# Editing a minibinder against a Rudanella DUF2147 protein

How can a small helical protein cover a surface that mixes oily side chains with charged groups and exposed backbone? That is the problem at this site on a DUF2147 domain-containing protein from Rudanella, where burying nonpolar surface must be balanced against giving polar groups a partner. Every structure and outcome here comes from computation, and nothing has been measured.

The target: MKLLFSLLLLGFLHGPPAHAQANAPADALLGRWYVPSRQSTIEFFKKGNRYFARISDLGGGWEKNYAHTKGKILLTNLQFTGDEWAGGEVIHPASGMRFDAALTLKNPNTIRAIAYKGARFLHREFIMVRQAPPSESLTGK

The 70-residue starting binder: MLSKEEKERKYEEWKKALRKEFKKHLGKIPDYEKKLKKAEKLLREKIEKGEDDVSKEEMIGYVLVYVLFD

Predicted starting complex, target first:
Amino acid sequence: MKLLFSLLLLGFLHGPPAHAQANAPADALLGRWYVPSRQSTIEFFKKGNRYFARISDLGGGWEKNYAHTKGKILLTNLQFTGDEWAGGEVIHPASGMRFDAALTLKNPNTIRAIAYKGARFLHREFIMVRQAPPSESLTGK
Amino acid sequence: MLSKEEKERKYEEWKKALRKEFKKHLGKIPDYEKKLKKAEKLLREKIEKGEDDVSKEEMIGYVLVYVLFD
């Protein structure tokens, strides 16, 4: 009786812990990032303890053939492990093909991301650079 | 270390698998032929350099991620 009651109360009252700011290292991923190799911008967000990214702006020729992919999920189900975001996938927006992904924060404004399939040492690397919030957030909509 | 003939045989086998994946999943991507040629070149380079101590599936996955996000 006491144990079941405690579990139910913890379930409701123990949503995000009082130390949501203690997840600040994991939340360093959130926001807008520029991908120089793609001349494109992505936006990270979270759902629960998992991290996702959507394509926010396209460049480097992608907009010509891939404009319909703007807003699509690029990265899904990443989990922070204490020193990286991993266990998720990158989704090629035109084909829908999925590959493994892992991200490390090189410094507060630079991410090293890798995409691979199974063998992590055999990967493609991307650099991401933090952007300022878009001006539309300042307009209140 | 594979001989020259063994590397060529491996490349031809793995190229067939790579082309099958390309056709099956990527037949409508922009620049299909250009991307396929890049993928075959990268596959050959990895085998020639002995950087192929992985499964065929893992190598094809790597080659695909490399050319699709190029």
């Amino acid at each position: 009786m006491k144990l079941l009651f405690s579990l139910l109360l913890l379930g409701f009252l123990h949503g995000p812990p009082a130390h949501a700011q203690a997840n600040a290292p994991a939340d360093a991923l959130l926001g807008r990032w520029y991908v120089p190799s793609r001349q494109s911008t992505i936006e990270f967000f979270k759902k629960g303890n998992r991290y996702f990214a959507r394509i926010s702006d396209l460049g480097g020729g992608w907009e010509k053939n891939y404009a319909h992919t703007k807003g699509k999920i690029l990265l899904t189900n990443l989990q922070f492990t204490g020193d990286e975001w991993a266990g998720g996938e990158v989704i090629h927006p035109a084909s829908g093909m999925r590959f493994d992904a892992a991200l490390t924060l090189k410094n507060p404004n630079t991410i090293r991301a890798i995409a691979y399939k199974g063998a992590r040492f055999l990967h493609r690397e991307f650099i991401m650079v933090r952007q300022a919030p878009p001006s539309e957030s300042l307009t209140g909509k | 270390m594979l001989s020259k003939e063994e590397k060529e045989r491996k490349y031809e086998e793995w190229k067939k698998a790579l082309r099958k994946e390309f056709k099956k999943h990527l037949g409508k991507i922009p620049d299909y032929e250009k991307k396929l040629k890049k993928a075959e070149k990268l596959l050959r380079e990895k085998i020639e350099k002995g950087e192929d101590d992985v499964s065929k599936e893992e190598m094809i996955g790597y080659v695909l991620v490399y050319v699709l996000f190029d």

Edits always name binder residues. Each mutant is made from, and compared with, the template, meaning the best design so far.

## E58H

How does E58H change predicted binding?

It leaves it about as is. In helix 3, E58 lies against target G118 and A119 and hydrogen-bonds to the A119 backbone. Histidine keeps the contacts without the bond, which suggests that the bond is dispensable. The template stays.

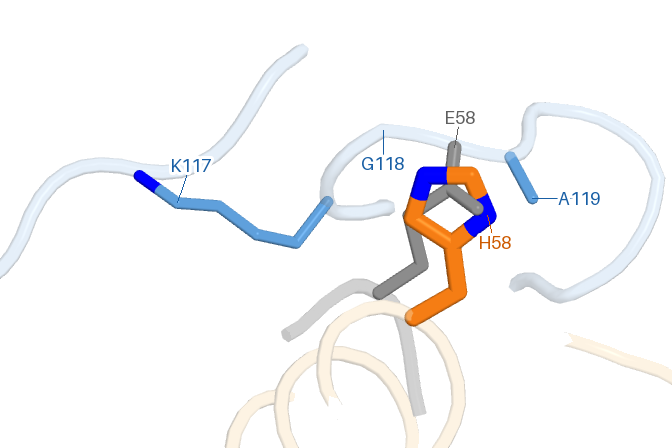
E58H beside target K117, G118 and A119, with the old side chain in gray, the new one in orange and target residues in blue. Each close-up shows one of several predicted models, with close polar atoms joined by dashes; only those that persist from model to model count as bonds in the text.

## F69E

Does the F69E mutant gain or lose modelled affinity?

It loses a great deal and is dropped. At the end of helix 3, F69 nestles among target V90, H92, F99 and F126. Glutamate abandons them for a salt bridge with target R38 and contact with R124. An ion pair is apparently a poor trade for covering this largely nonpolar patch.

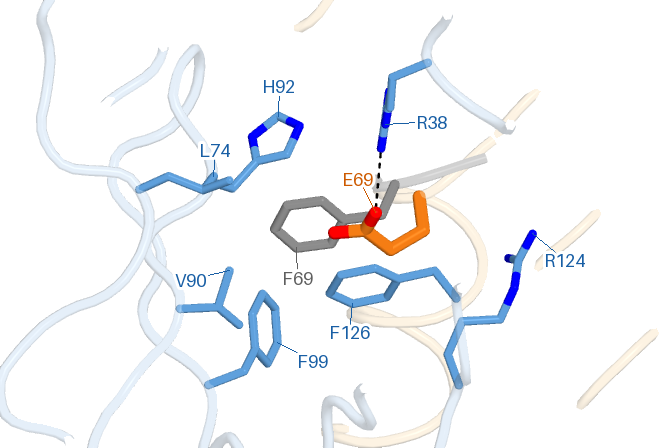
F69E with target R38, V90, H92, F99, R124 and F126.

## P30E

Would P30E be predicted to bind better or worse than the template?

Better, and it becomes the new template. Loop residue P30 rests on target N65 and Y66, whereas glutamate touches target K64. Binder F69 also picks up target W62. A flexible, acidic residue may suit this polar edge, though no salt bridge appears and the cause is uncertain.

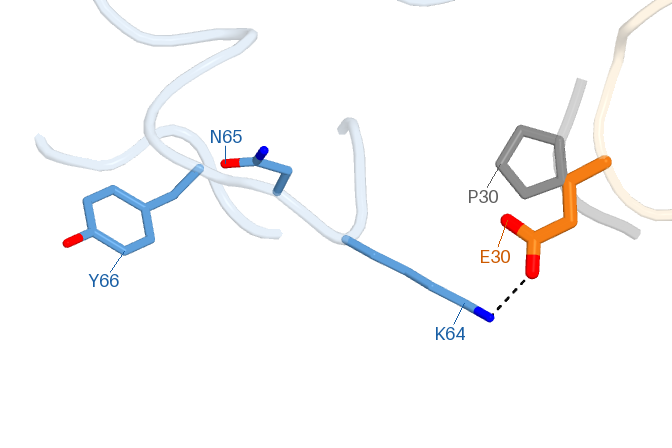
P30E near target K64, N65 and Y66.

## V65I/Y66Q

Is V65I/Y66Q positive, negative or null for computed affinity?

Positive, so both edits join P30E in the template. In helix 3, isoleucine meets the same target residues as valine: F99, A115, Y116 and R124. Glutamine keeps the backbone hydrogen bond from position 66 to target R124 and also leans against that residue. Elsewhere, binder D52 gains target F121, while binder L26 leaves M97 and F69 leaves W62. Isoleucine's extra carbon may fill the space better, but neither edit can be credited alone.

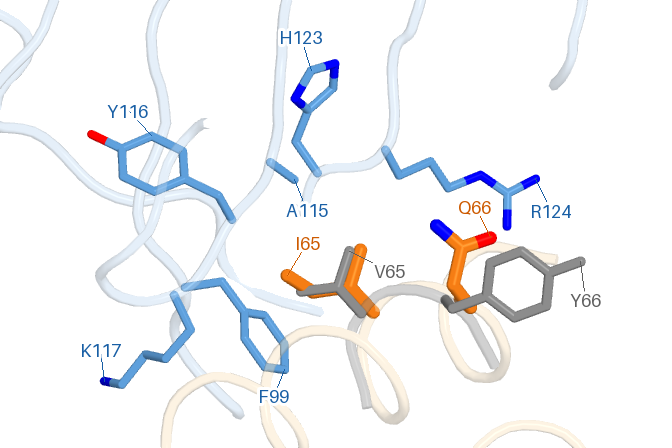
V65I/Y66Q with target F99, A115, Y116 and R124.

## E30H

Would you expect E30H to help the binder engage the target?

No, predicted engagement seems unaffected, and E30 stays. In the current template, E30 hydrogen-bonds to target N65. Histidine does likewise and adds contact with target Y66, so negative charge seems unnecessary here.

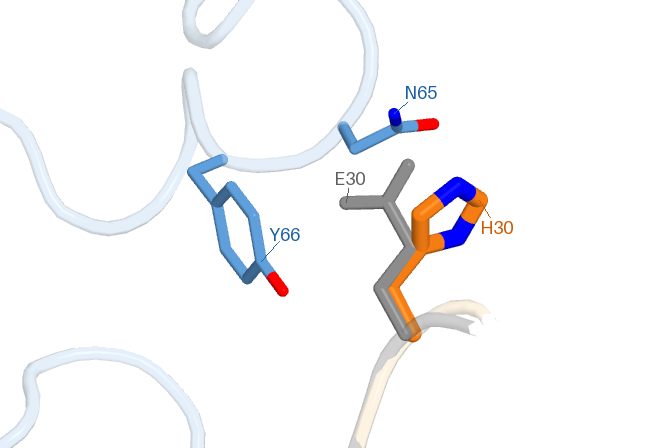
E30H beside target N65 and Y66.

## E30F/E58P

What does E30F/E58P do to modelled binding?

It erodes it, and neither edit is kept. Phenylalanine touches target N65 and Y66 but cannot make the side-chain hydrogen bond. Proline retains contact with target A119, losing G118 and the bond to the A119 backbone. Since E58H gave up that bond harmlessly, likelier causes are proline disturbing helix 3 or the loss of polarity at position 30.

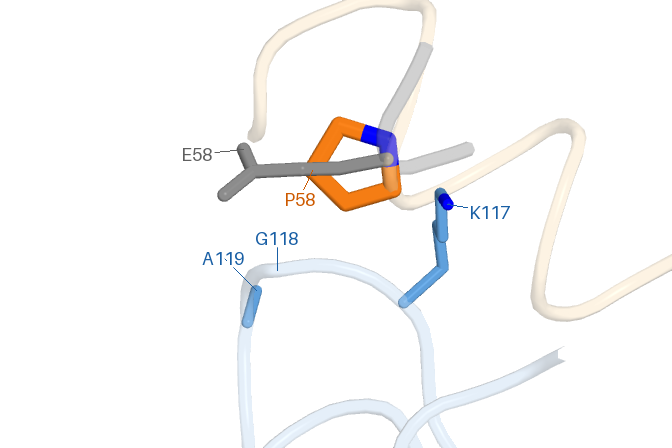
E58P beside target K117, G118 and A119.

## V54F

Could you tell me whether V54F gains or loses predicted affinity?

It loses affinity, so valine stays. From its loop, V54 touches target F121 and L122. Phenylalanine keeps both and reaches A119, but binder D52 comes away from F121. The larger ring may unsettle the fit between the two loops.

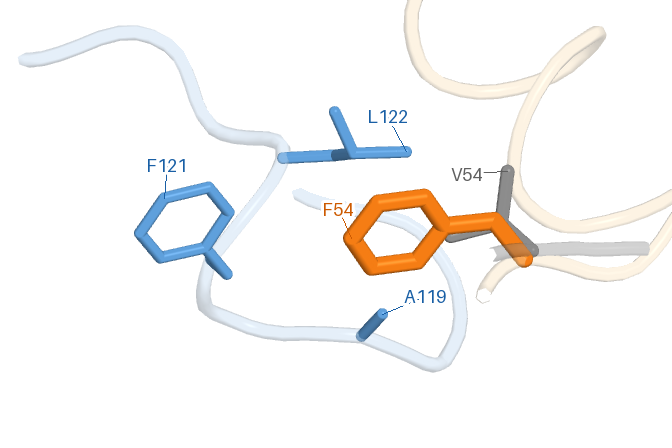
V54F against target A119, F121 and L122.

## L68Y/D70E

Is L68Y/D70E expected to bind better or worse than the template?

Worse, and both edits are discarded. In helix 3, tyrosine keeps leucine's contacts with target H92 and M97 but loses F99. The terminal glutamate preserves the backbone hydrogen bond from D70 to target R38. Binder Q66 gains hydrogen bonds, while the F69 backbone loses its bond to target R124. Tyrosine's bulk may shift the helix end, though the two edits cannot be separated.

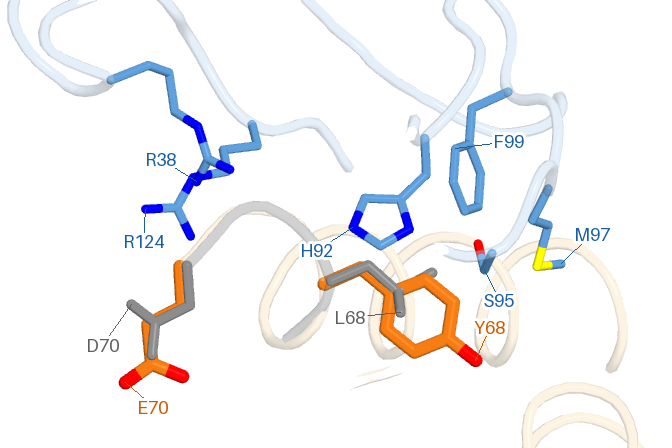
L68Y/D70E with target R38, H92, M97, F99 and R124.

## Y62E

How does Y62E rate for predicted affinity?

Strongly negative, and the template stands. Y62 lays its ring from helix 3 against target L122 and H123. With glutamate, the binder cannot be placed reliably, so its new contacts are unknown. Losing the ring's broad face is a plausible cause.

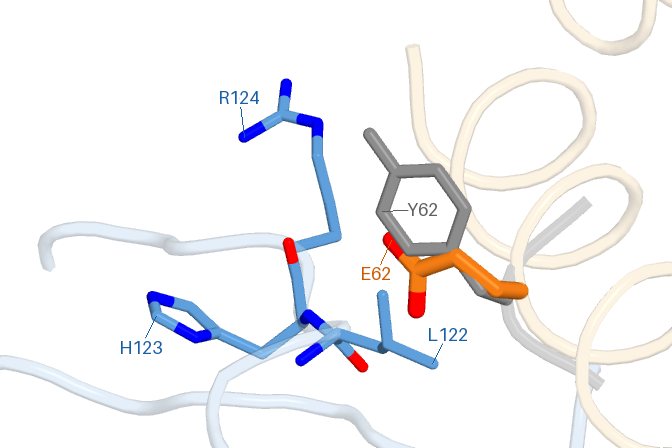
Y62E near target L122, H123 and R124.

## Y62I

Should Y62I help the binder engage the target?

No, it should hinder engagement severely, so tyrosine stays. Isoleucine still touches target L122 and H123, but binder D52 loses target F121, and the Q66 backbone loses its bond to R124. Being hydrophobic is apparently not enough: tyrosine's reach and flat shape may steady the surrounding interface.

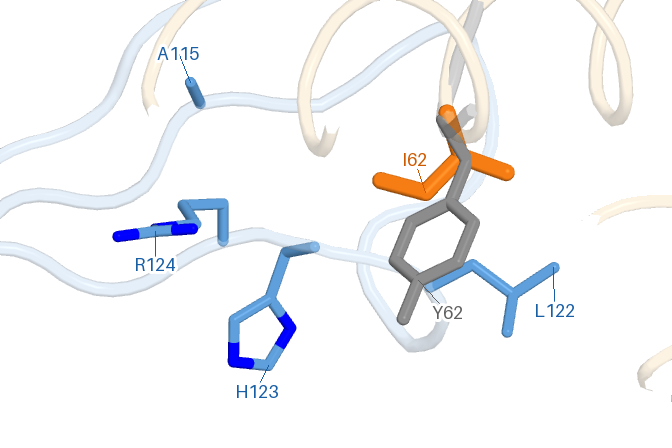
Y62I with target L122, H123 and R124.

## I65W

How does I65W change computed binding?

It erodes it badly and is rejected. I65 sits among target F99, A115, Y116 and R124, while the tryptophan mutant yields no trustworthy arrangement of the complex. The double ring is probably too large for this space.

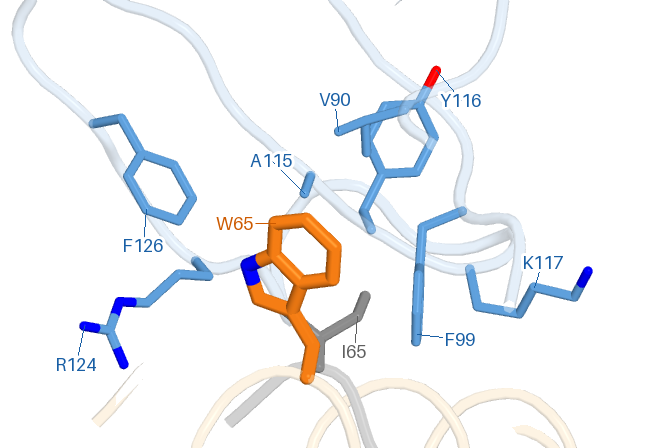
I65W among target F99, A115, Y116 and R124.

## L68M

Does L68M gain or lose predicted affinity?

Neither, and leucine stays. Methionine keeps the contacts with target H92 and M97 and the backbone hydrogen bond to H92. It loses target F99, as tyrosine did, so that loss alone is unlikely to explain L68Y/D70E. A flexible nonpolar chain seems acceptable here.

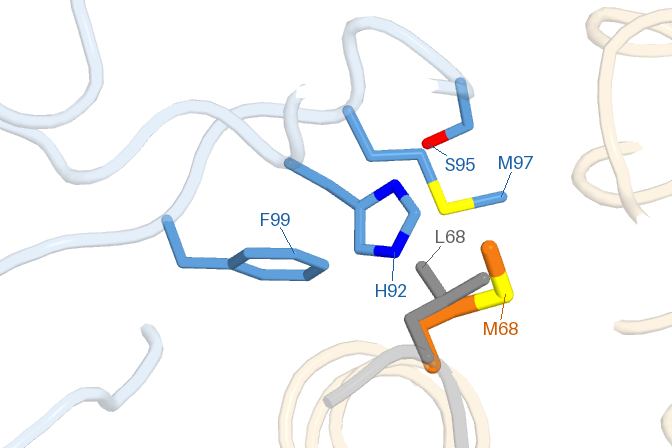
L68M beside target H92, M97 and F99.

## K28R/I65M

Would K28R/I65M bind better or worse in the model?

Far worse, so neither edit carries forward. At loop position 28, arginine keeps lysine's contact with target S95 and adds a hydrogen bond to its backbone. Methionine keeps isoleucine's partners and reaches target H123. However, binder F69 loses target V90, D52 loses F121, and the D70 backbone loses its bond to R38. The longer chain at 65 may displace the helix, but K28R could also contribute.

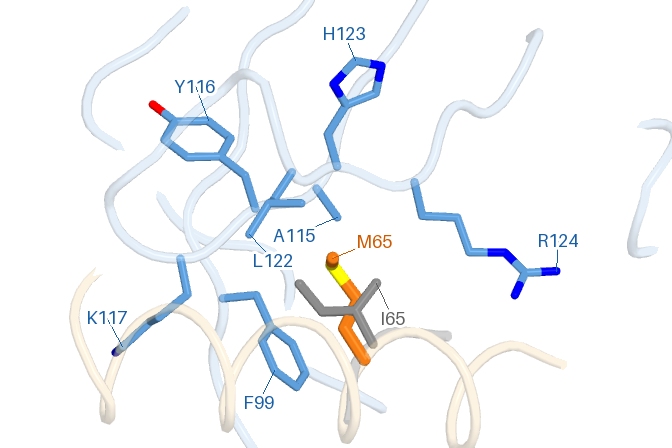
I65M among target F99, A115, Y116, H123 and R124.

## E30K/Y62R

Is E30K/Y62R positive, negative or null for modelled affinity?

Strongly negative, and it is set aside. The edits replace the glutamate bonded to target N65 and the ring covering target L122 and H123, and no dependable binding geometry emerges. The other replacements of Y62 make it the likelier cause, although lysine at 30 is untested alone.

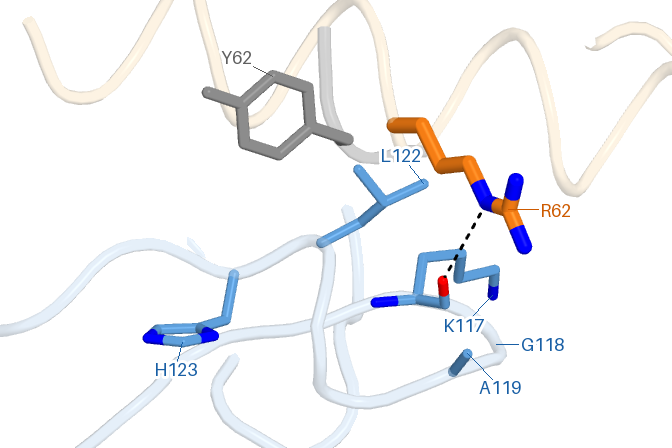
Y62R near target K117, G118, A119, L122 and H123.

## E57K/F69L

Would you expect E57K/F69L to improve engagement?

No, it should hinder it greatly, and the template is unchanged. Position 57, in helix 3, only grazes target K117 with either side chain. Leucine at 69 keeps target H92 and F126 but loses V90, F99 and the backbone hydrogen bond to R124. Binder D70 gains a salt bridge with target R124. As with F69E, incomplete cover of the nonpolar patch is the likely problem, though the charge reversal at 57 may add to it.

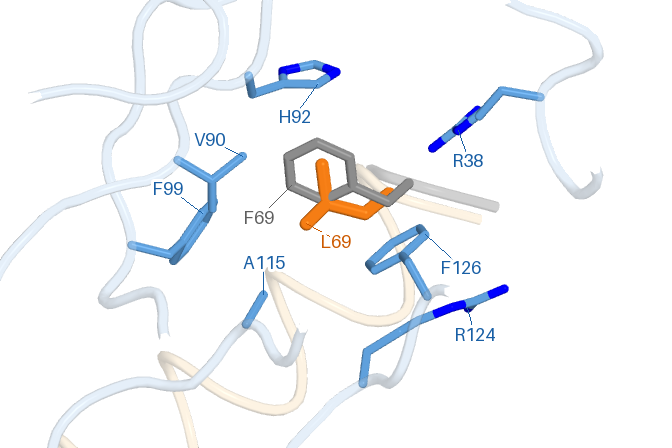
F69L with target V90, H92, F99, R124 and F126.

## I65L

How does I65L alter predicted binding?

It weakens it, so isoleucine stays. Leucine still meets target F99, A115 and Y116, but both it and binder Q66 stop resting against target R124. The two side chains have the same volume, so isoleucine's branching close to the backbone probably matters.

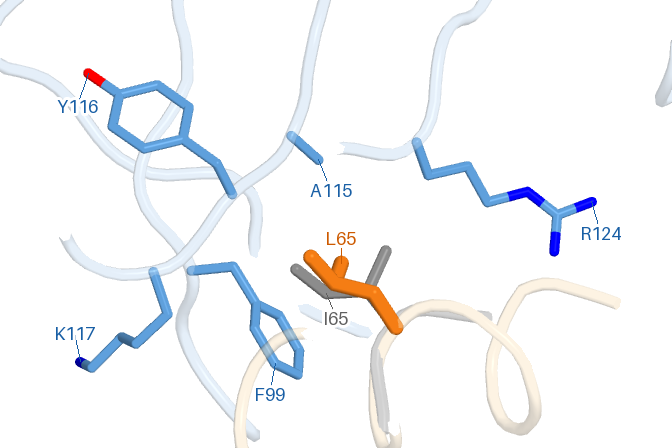
I65L among target F99, A115, Y116 and R124.

## E21K/D52S

Does E21K/D52S gain or lose computed affinity?

Neither, and the template stays. In helix 1, E21 only brushes target M97, and lysine finds no lasting partner. Serine at loop position 52 keeps just a trace of aspartate's contact with target F121. Both positions look peripheral, so loss of the D52 contact in earlier mutants may be a symptom of poor fit rather than its cause.

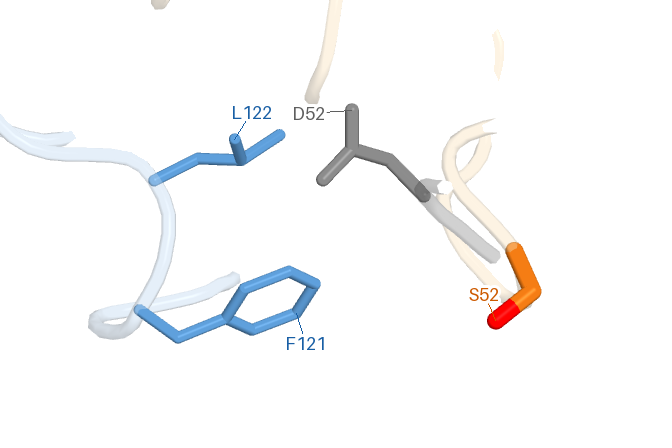
D52S beside target F121 and L122.

## The final design

The best design overall carries P30E/V65I/Y66Q. It is predicted to bind far better than the starting binder, with a confidently modelled interface.

Its sequence: MLSKEEKERKYEEWKKALRKEFKKHLGKIEDYEKKLKKAEKLLREKIEKGEDDVSKEEMIGYVLIQVLFD

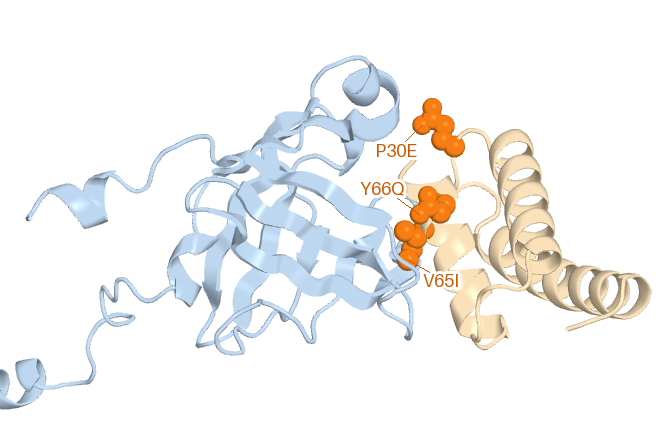
The final complex, with the target in pale blue, the binder in pale orange and the side chains that differ from the start as orange spheres.

## What does this target want from a binder?

The predictions favor an interface carried by helix 3. They call for phenylalanine at binder position 69 over target V90, H92, F99 and F126, and tyrosine at 62 against target L122 and H123. Position 65 suits a compact side chain branched near the backbone, with isoleucine, alongside Q66, doing best next to target F99 and R124. Leucine or methionine serves at 68.

At the edges, they favor a small nonpolar residue at 54 and a polar one, glutamate or histidine, at 30 near target N65. Positions 21, 52 and 58 tolerate some change.

They disfavor replacing the rings at 62 and 69 with charged or aliphatic side chains, adding bulk at 54 or 65, and moving the branch point at 65. An extra hydrogen bond or salt bridge is not predicted to make up for a poorer nonpolar fit.